# Nanobody edits against succinate dehydrogenase from Paracoccaceae

Target sequence, possibly one domain of the protein: MRALVSIVALTGLCACQMSAPLQQSAEEAARGQAKTVVNTVVESKMPGLNAAPVTDCIIDNASMNEVFTIAKAAVTGIDDSTVSTVMDIAKRPDTVTCIAKNKLGLN

Starting nanobody: QVQLVESGGGLVQPGGRLRLSCAASGFTFGIGYSQWYRQSPGTERELVAAILSFGGVGDYGDSVKGRFTISRDNAKTTVYLEMNSLKPEDTATYYCSARSRSTTYWGRGTQVTVSS

Folding the sequences together gives this model.
Amino acid sequence: MRALVSIVALTGLCACQMSAPLQQSAEEAARGQAKTVVNTVVESKMPGLNAAPVTDCIIDNASMNEVFTIAKAAVTGIDDSTVSTVMDIAKRPDTVTCIAKNKLGLN
Amino acid sequence: QVQLVESGGGLVQPGGRLRLSCAASGFTFGIGYSQWYRQSPGTERELVAAILSFGGVGDYGDSVKGRFTISRDNAKTTVYLEMNSLKPEDTATYYCSARSRSTTYWGRGTQVTVSS
């Protein structure tokens, strides 16, 4: 029995504080799901690359809206628009530079 | 057997242009990305440009941005470096590399000399 007193005593719990932990949790979950989807796309479309570091570069260079869109494919299934979105992000100069500078082959 | 062969180097005057080629053969798993590096005596190798197998082009080295262009042929067996507005400081051995899975392969290099 965890007392409701803890909630009342923390009158500083405003909507913005409760919203921030929920949004951060949703963003973390979306990144995890997007990582799974991107790994699958990279393995199928880029067989000459190691998927994990390439996936990290793609996620790091995606907007949050793109991350949520890609993460949705973990539930709805990967289709041509999902692949196109992942490949468009992968073609960005910052993403390509990340992949090329990552320990995949720069040193 | 895997092979990378550079060509197109040579002696050119300042302001000139050259086109380097890197022909790849023997890759079983395909090439994930290719790069051009250069090295002058007494320096570390410097990344010039990178291109992914599906066509994405990375940032160029700051000293060559706007003057050099990396590209690839339609068959994805040859990578090019188009070098314009060449300067004496571009003098170096230019190396092609290709990454396939976890292994990076290197060509022997081609010399580019820019001098009056």

The site on this succinate dehydrogenase combines a loop at M46 to N50, a helical stretch from M87 to K101, and the loop that follows. In the starting binder, CDR2 residues L52 and F54 cover a largely hydrophobic patch, CDR1 residues Y33 and Q35 hydrogen-bond to the target backbone, and CDR3 reaches target G48 through R101. Numbering is sequential along each chain and follows no antibody scheme.

All structures and binding outcomes here are computed predictions, and none comes from an experiment. Each mutant is compared with the parent sequence, meaning the best design up to that point.

## G30S and T104E

Computed binding goes up with G30S in CDR1 and T104E in CDR3. Binder G30 only grazes target G48, whereas serine rests against target P47. Position 104 stays marginal, brushing target L104 before and after. Both edits enter the parent sequence.

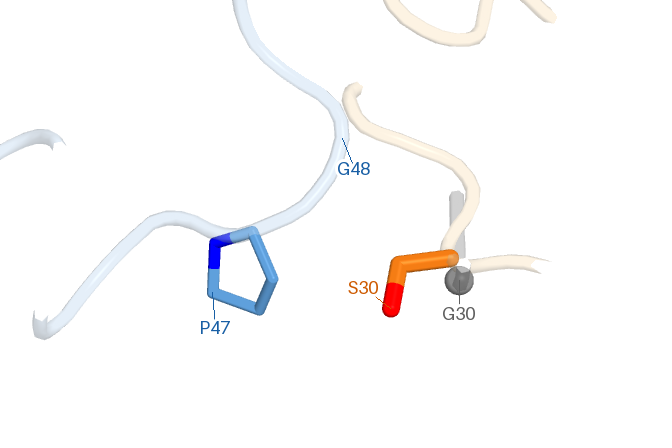
G30S beside target P47 and G48, with the old side chain in gray, the new one in orange and target residues in blue. Here and below, any dashes link polar atoms that lie close in one sampled model; the text goes by what most predictions agree on, which may be fewer bonds.

## L52G

L52G in CDR2 is predicted to destabilize the complex severely. The leucine lies against target V96 and I99, and without it the binder has no reliable placement. Glycine probably leaves this hydrophobic surface uncovered.

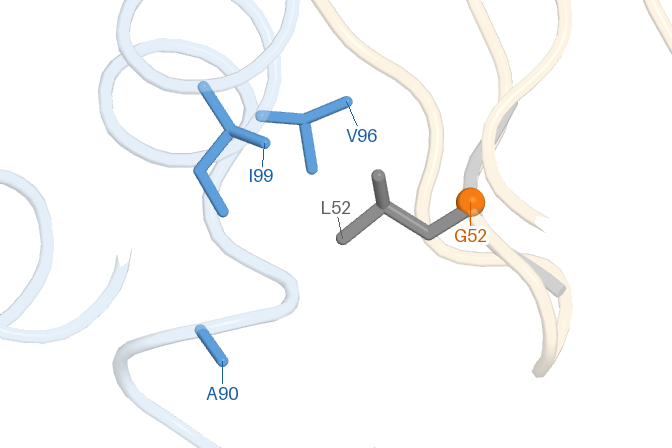
L52G, laid onto the parent's pose, with target A90, V96 and I99.

## S102R

With S102R in CDR3, computed binding is essentially unchanged. Serine skims target N50, and arginine finds no lasting partner. Elsewhere, binder S53 and F54 gain contacts while Y33 loses packing, changes that may offset each other. The parent sequence keeps serine.

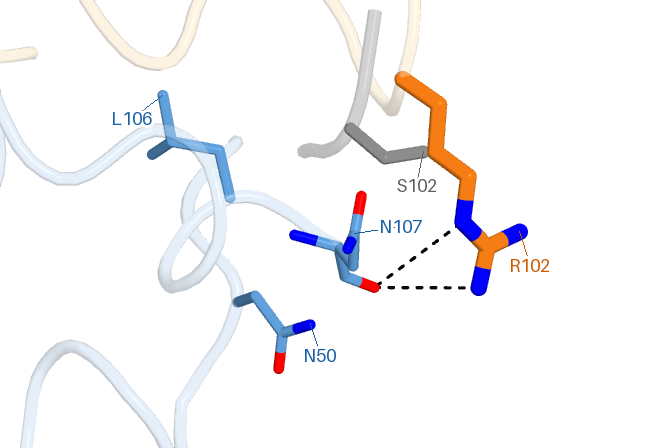
S102R with target N50, L106 and N107.

## S30N

The CDR1 mutant S30N comes out level in the prediction and is not kept. Asparagine sits against target P47 as serine does, so either small polar residue seems to serve, although binder Y33 loses some packing.

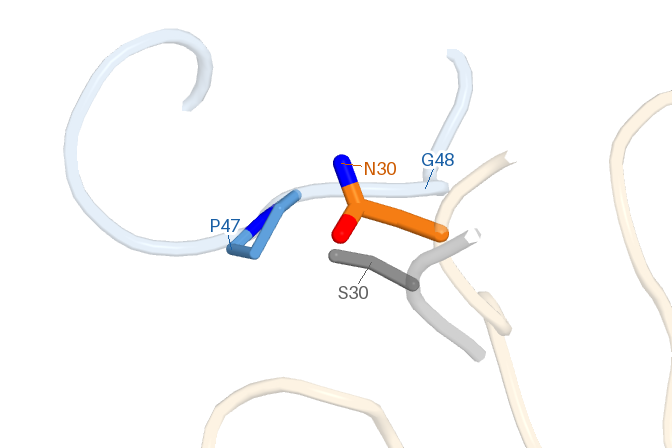
S30N with target P47 and G48.

## G32P and V57F

Together, G32P in CDR1 and V57F in CDR2 send computed binding sharply down. Binder G32 lightly touches target P47 to L49, and V57 lies near target K91, P93 and V96. The mutant cannot be placed with confidence. Proline may distort its loop, or phenylalanine may crowd the helical surface.

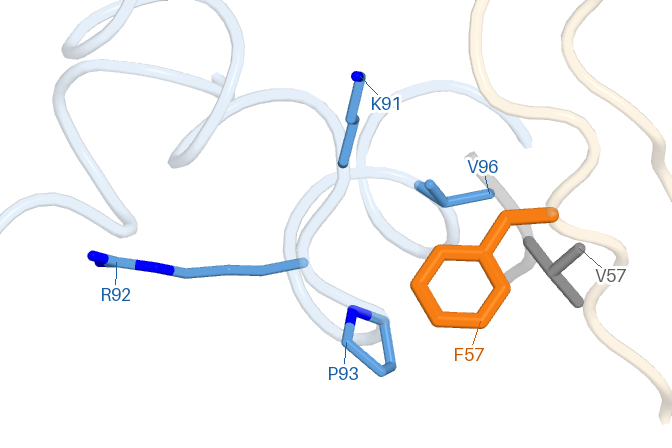
V57F with target K91, R92, P93 and V96.

## F54D, V57A and G58T

The CDR2 combination of F54D, V57A and G58T comes out far behind in the prediction, with no dependable binding mode. Binder F54 normally nestles among target M46, M87, A90 and K91, while V57 and G58 make only glancing contact. Burying aspartate in that mostly nonpolar patch is likely costly, but the other edits may contribute.

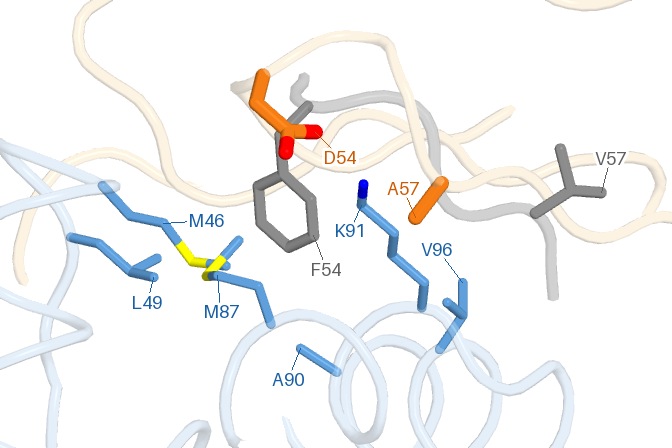
F54D and V57A with target M46, M87, A90, K91 and V96.

## E104T

Reverting the CDR3 glutamate through E104T is predicted to stabilize the complex. Glutamate only brushes target L104 and threonine holds no steady contact, but nearby binder S102 gains a hydrogen bond to target N50. This mutant becomes the parent sequence. It differs from the start only by G30S, which shows that the serine helps on its own.

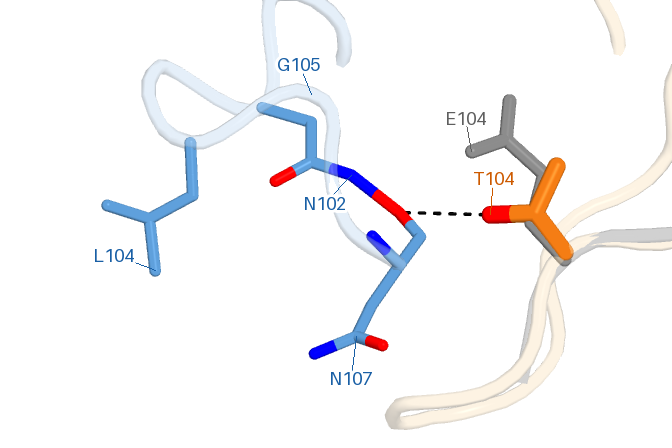
E104T with target N102, L104, G105 and N107.

## G58S

Computed binding falls steeply with G58S in CDR2. The glycine lies lightly against target P93, V96 and T97, and even serine leaves the binder without a convincing pose. The position may lack room, or the loop may need a backbone shape that glycine adopts most easily.

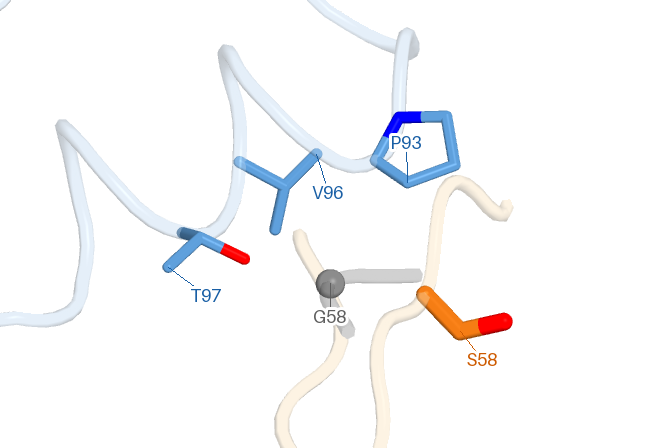
G58S, laid onto the parent's pose, with target P93, V96 and T97.

## L52H and V57D

Pairing L52H with V57D in CDR2 is predicted to destabilize the complex greatly. Both original side chains are hydrophobic and lie by target V96, with the leucine also meeting target I99. No trustworthy pose emerges, plausibly because polar and charged replacements suit that surface poorly.

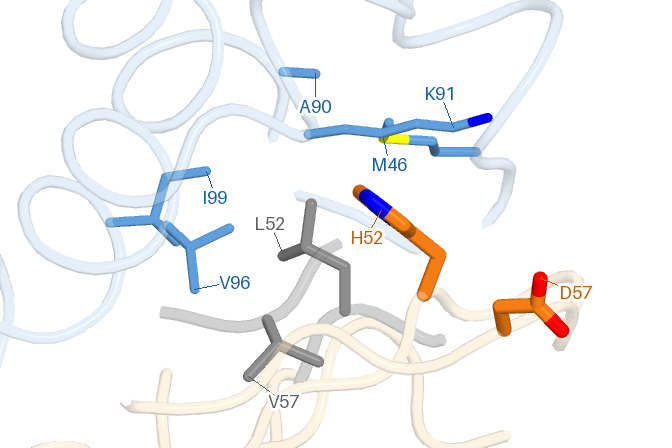
L52H and V57D with target M46, A90, K91, V96 and I99.

## G55I

G55I in CDR2 lands far behind the parent sequence in the prediction. Glycine scarcely contacts target K91, so lost packing does not explain why the mutant has no settled position. A branched side chain may disturb the turn beside binder F54.

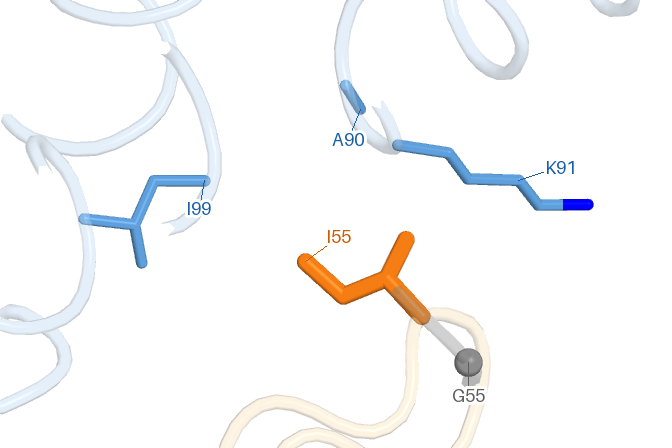
G55I with target A90, K91 and I99.

## Y33L, S102R and T104E

Computed binding goes up strongly when Y33L in CDR1 joins S102R and T104E in CDR3, and all three enter the parent sequence. Before the edit, binder Y33 lies against target L49, I99 and A100 and hydrogen-bonds to the A100 backbone. Leucine keeps only the packing on A100.

CDR3, meanwhile, engages the end of the target chain. Binder R102 trades serine's hydrogen bond to target N50 for packing on N50 and G105, and bonds to the backbones of target G105 and N107. Binder E104 forms a salt bridge with target K103 and rests on L106. Binder Y37 also bonds to K103, and binder R99 to the backbone of target I99 and A100. Binder Q35 loses its hydrogen bond and L52 its contact with target I99, while binder D59 no longer sits near the like-charged target D94.

The earlier S102R mutant already carries R102 and E104 and differs from this one only at position 33, so Y33L is decisive in this background. The smaller side chain perhaps lets the target's terminal loop settle against CDR3. Leucine without the other two edits is untested.

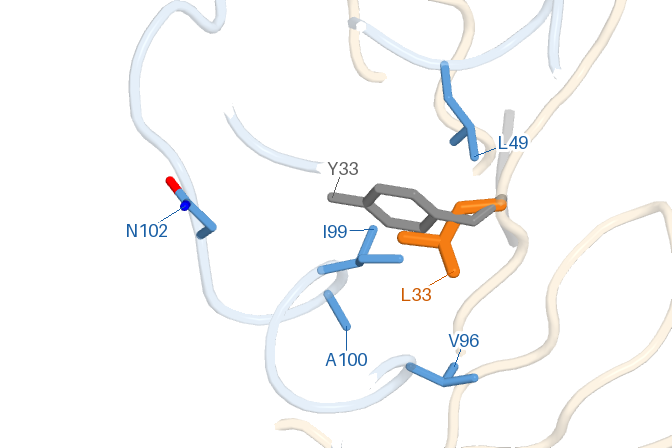
Y33L with target L49, V96, I99, A100 and N102.

## R99F and R102G

The CDR3 pair R99F and R102G comes out behind in the prediction. Phenylalanine packs against target L49, N50, K103 and L104, but its ring cannot replace arginine's hydrogen bonds to the backbone of target I99, A100 and N102. Glycine bonds to target N50 through its backbone and gives up G105 and N107. The new contacts apparently fail to repay these losses.

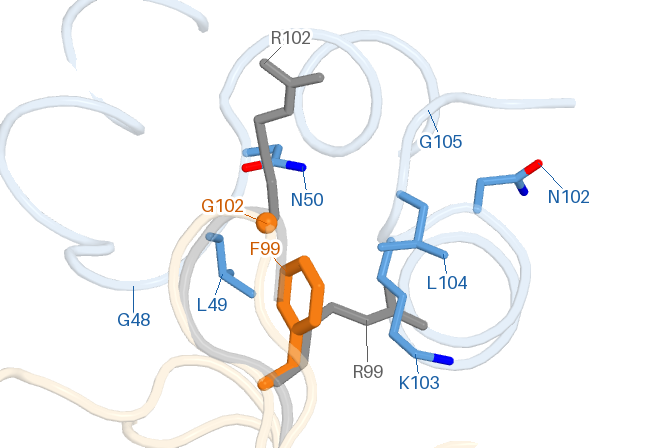
R99F and R102G with target L49, N50, N102, K103, L104 and G105.

## F54L and R101G

Computed binding holds steady with F54L in CDR2 and R101G in CDR3, and neither is kept. Of phenylalanine's partners, leucine retains only target M46, which binder L52 now also touches. Position 101 preserves its hydrogen bond to target G48, a link between backbones that needs no side chain.

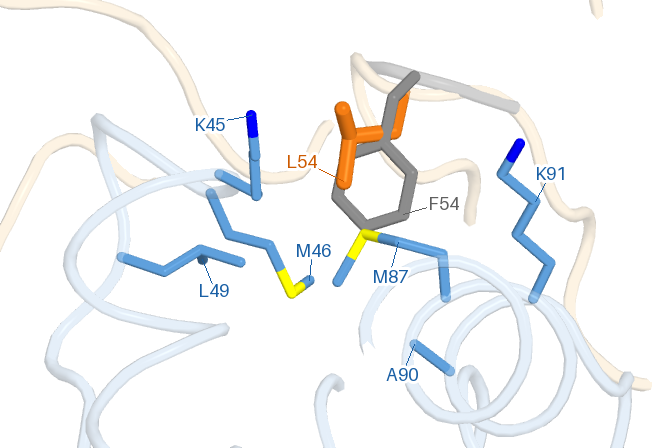
F54L with target M46, L49, M87, A90 and K91.

## T103D

T103D in CDR3 is predicted to leave the complex about as stable as before. Aspartate turns a faint contact with target N107 into a hydrogen bond, but binder R99 and E104 lose packing on target A100 and L106, respectively. The effects may cancel, and the parent sequence stands.

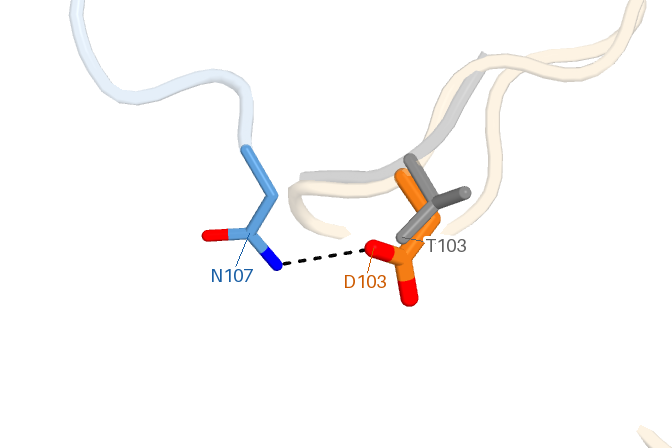
T103D with target N107.

## F54L

On its own, F54L roughly ties with the parent sequence in the prediction and is not adopted. Leucine again keeps target M46 and lets go of M87, A90 and K91, while binder L52 gains contact with M46. Hydrophobic character seems to matter more here than an aromatic ring.

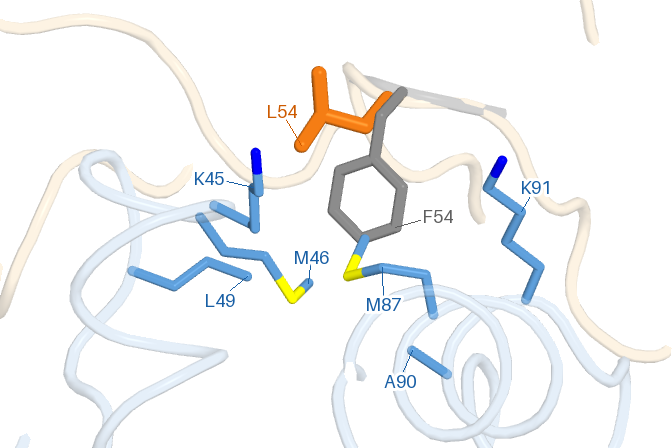
F54L with target K45, M46, M87, A90 and K91.

## S30N and G56L

Computed binding drops a long way with S30N in CDR1 and G56L in CDR2. Asparagine still meets target P47. Leucine presses on target K91 and V96, which glycine only skims, while binder F54 loses target A90 and K91 and binder Y37 loses its bond to target K103. Since S30N is neutral in an earlier parent, crowding by leucine is the likelier cause.

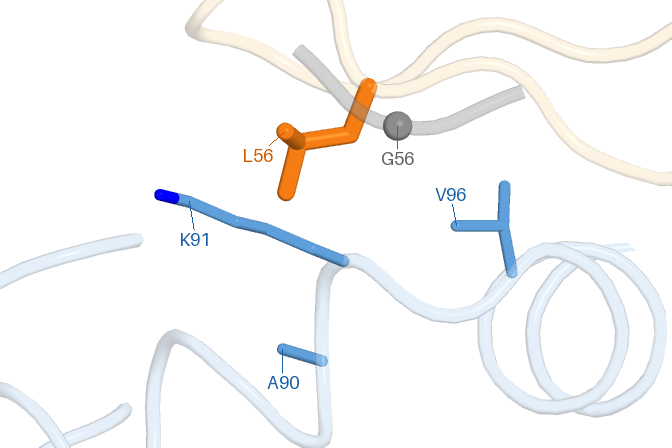
G56L with target A90, K91 and V96.

## L33I and G56A

L33I in CDR1 plus G56A in CDR2 makes no appreciable difference to computed binding, so the parent sequence stays. Isoleucine reaches target L49 and I99 as well as A100, and alanine fits against target K91. Binder F54 and R99 each give up some contact. A methyl group appears tolerable at position 56, at least in this pairing.

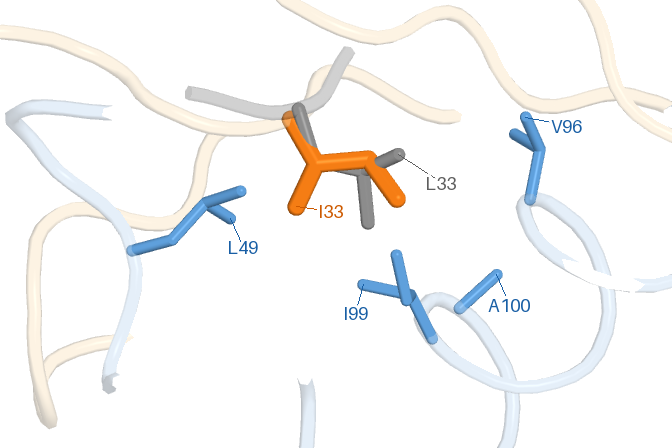
L33I with target L49, V96, I99 and A100.

## G58D and R99K

G58D in CDR2 and R99K in CDR3 are predicted to destabilize the complex heavily. Aspartate hydrogen-bonds to target T97 and contacts A100, but the binder shifts. Lysine retains target L106 without arginine's backbone hydrogen bonds, and the binder framework loses contacts with target K101 and K103. Either edit could be responsible.

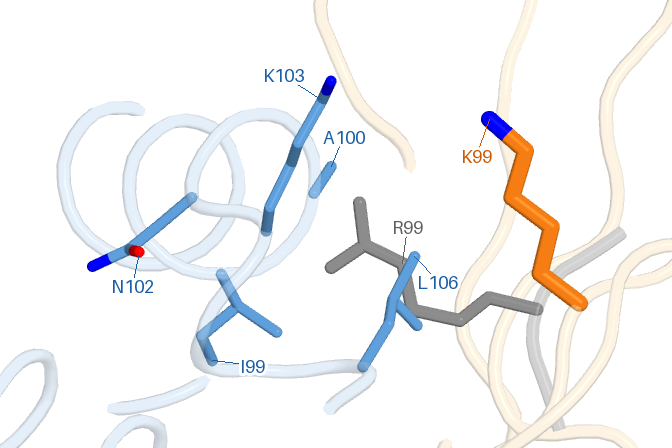
R99K with target I99, A100, N102, K103 and L106.

## L33W and A50D

The mutant with L33W in CDR1 and A50D in CDR2 trails far behind in the prediction and has no well-defined pose. Binder L33 rests on target A100, and A50 lies just within reach of target V96 and A100. Tryptophan may overfill this space, and aspartate would bring a charge to a nonpolar surface.

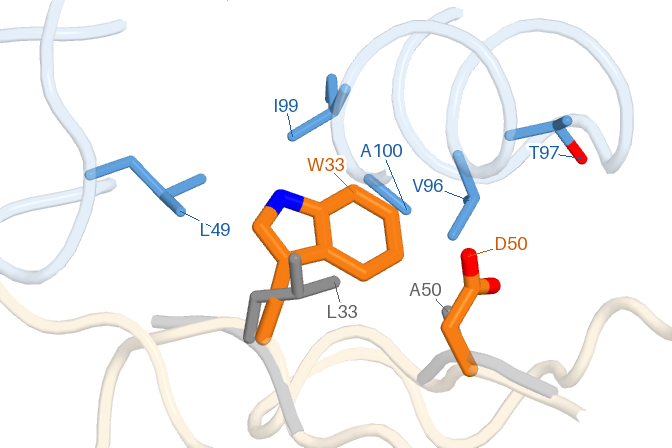
L33W and A50D, laid onto the parent's pose, with target L49, V96, T97, I99 and A100.

## The resulting design

The best design overall carries G30S, Y33L, S102R and T104E. It comes out far ahead of the start in the prediction, with a confidently modelled interface.

Final sequence: QVQLVESGGGLVQPGGRLRLSCAASGFTFSIGLSQWYRQSPGTERELVAAILSFGGVGDYGDSVKGRFTISRDNAKTTVYLEMNSLKPEDTATYYCSARSRRTEYWGRGTQVTVSS

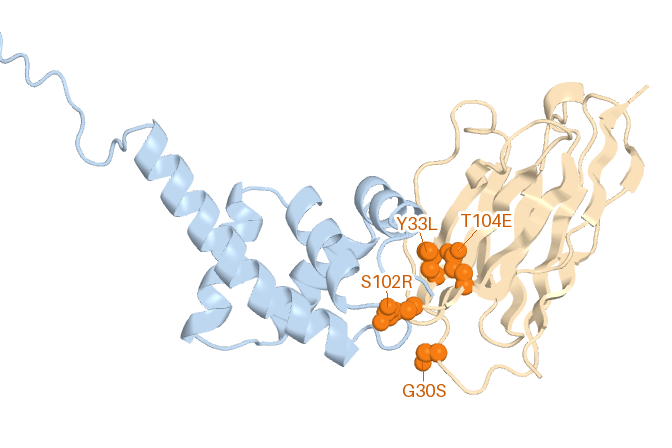
The whole final complex, with the target in pale blue, the binder in pale orange and side chains that differ from the start as orange spheres.

## What this target wants from a binder

The predictions favor hydrophobic side chains in CDR2: leucine at 52 against target V96, and phenylalanine or leucine at 54 against target M46. Beside them, binder D59 hydrogen-bonds to target T97. In CDR1 they favor a small polar residue at 30 against target P47, and a medium aliphatic one, leucine or isoleucine, at 33 over target A100.

Toward the target's terminal loop, the preferred contacts are more polar. Binder arginines at 99 and 102 bond to the target backbone, while binder E104 and Y37 engage target K103. R102 and E104 form their main contacts only once Y33 is replaced. Binder position 101 works through its backbone and appears tolerant.

The predictions argue for keeping binder G55 and G58, keeping position 56 small, and preserving the side chain at 52. Charged residues facing the hydrophobic patch, tryptophan at 33 and replacements for R99 also look best avoided, although that evidence comes only from combined edits.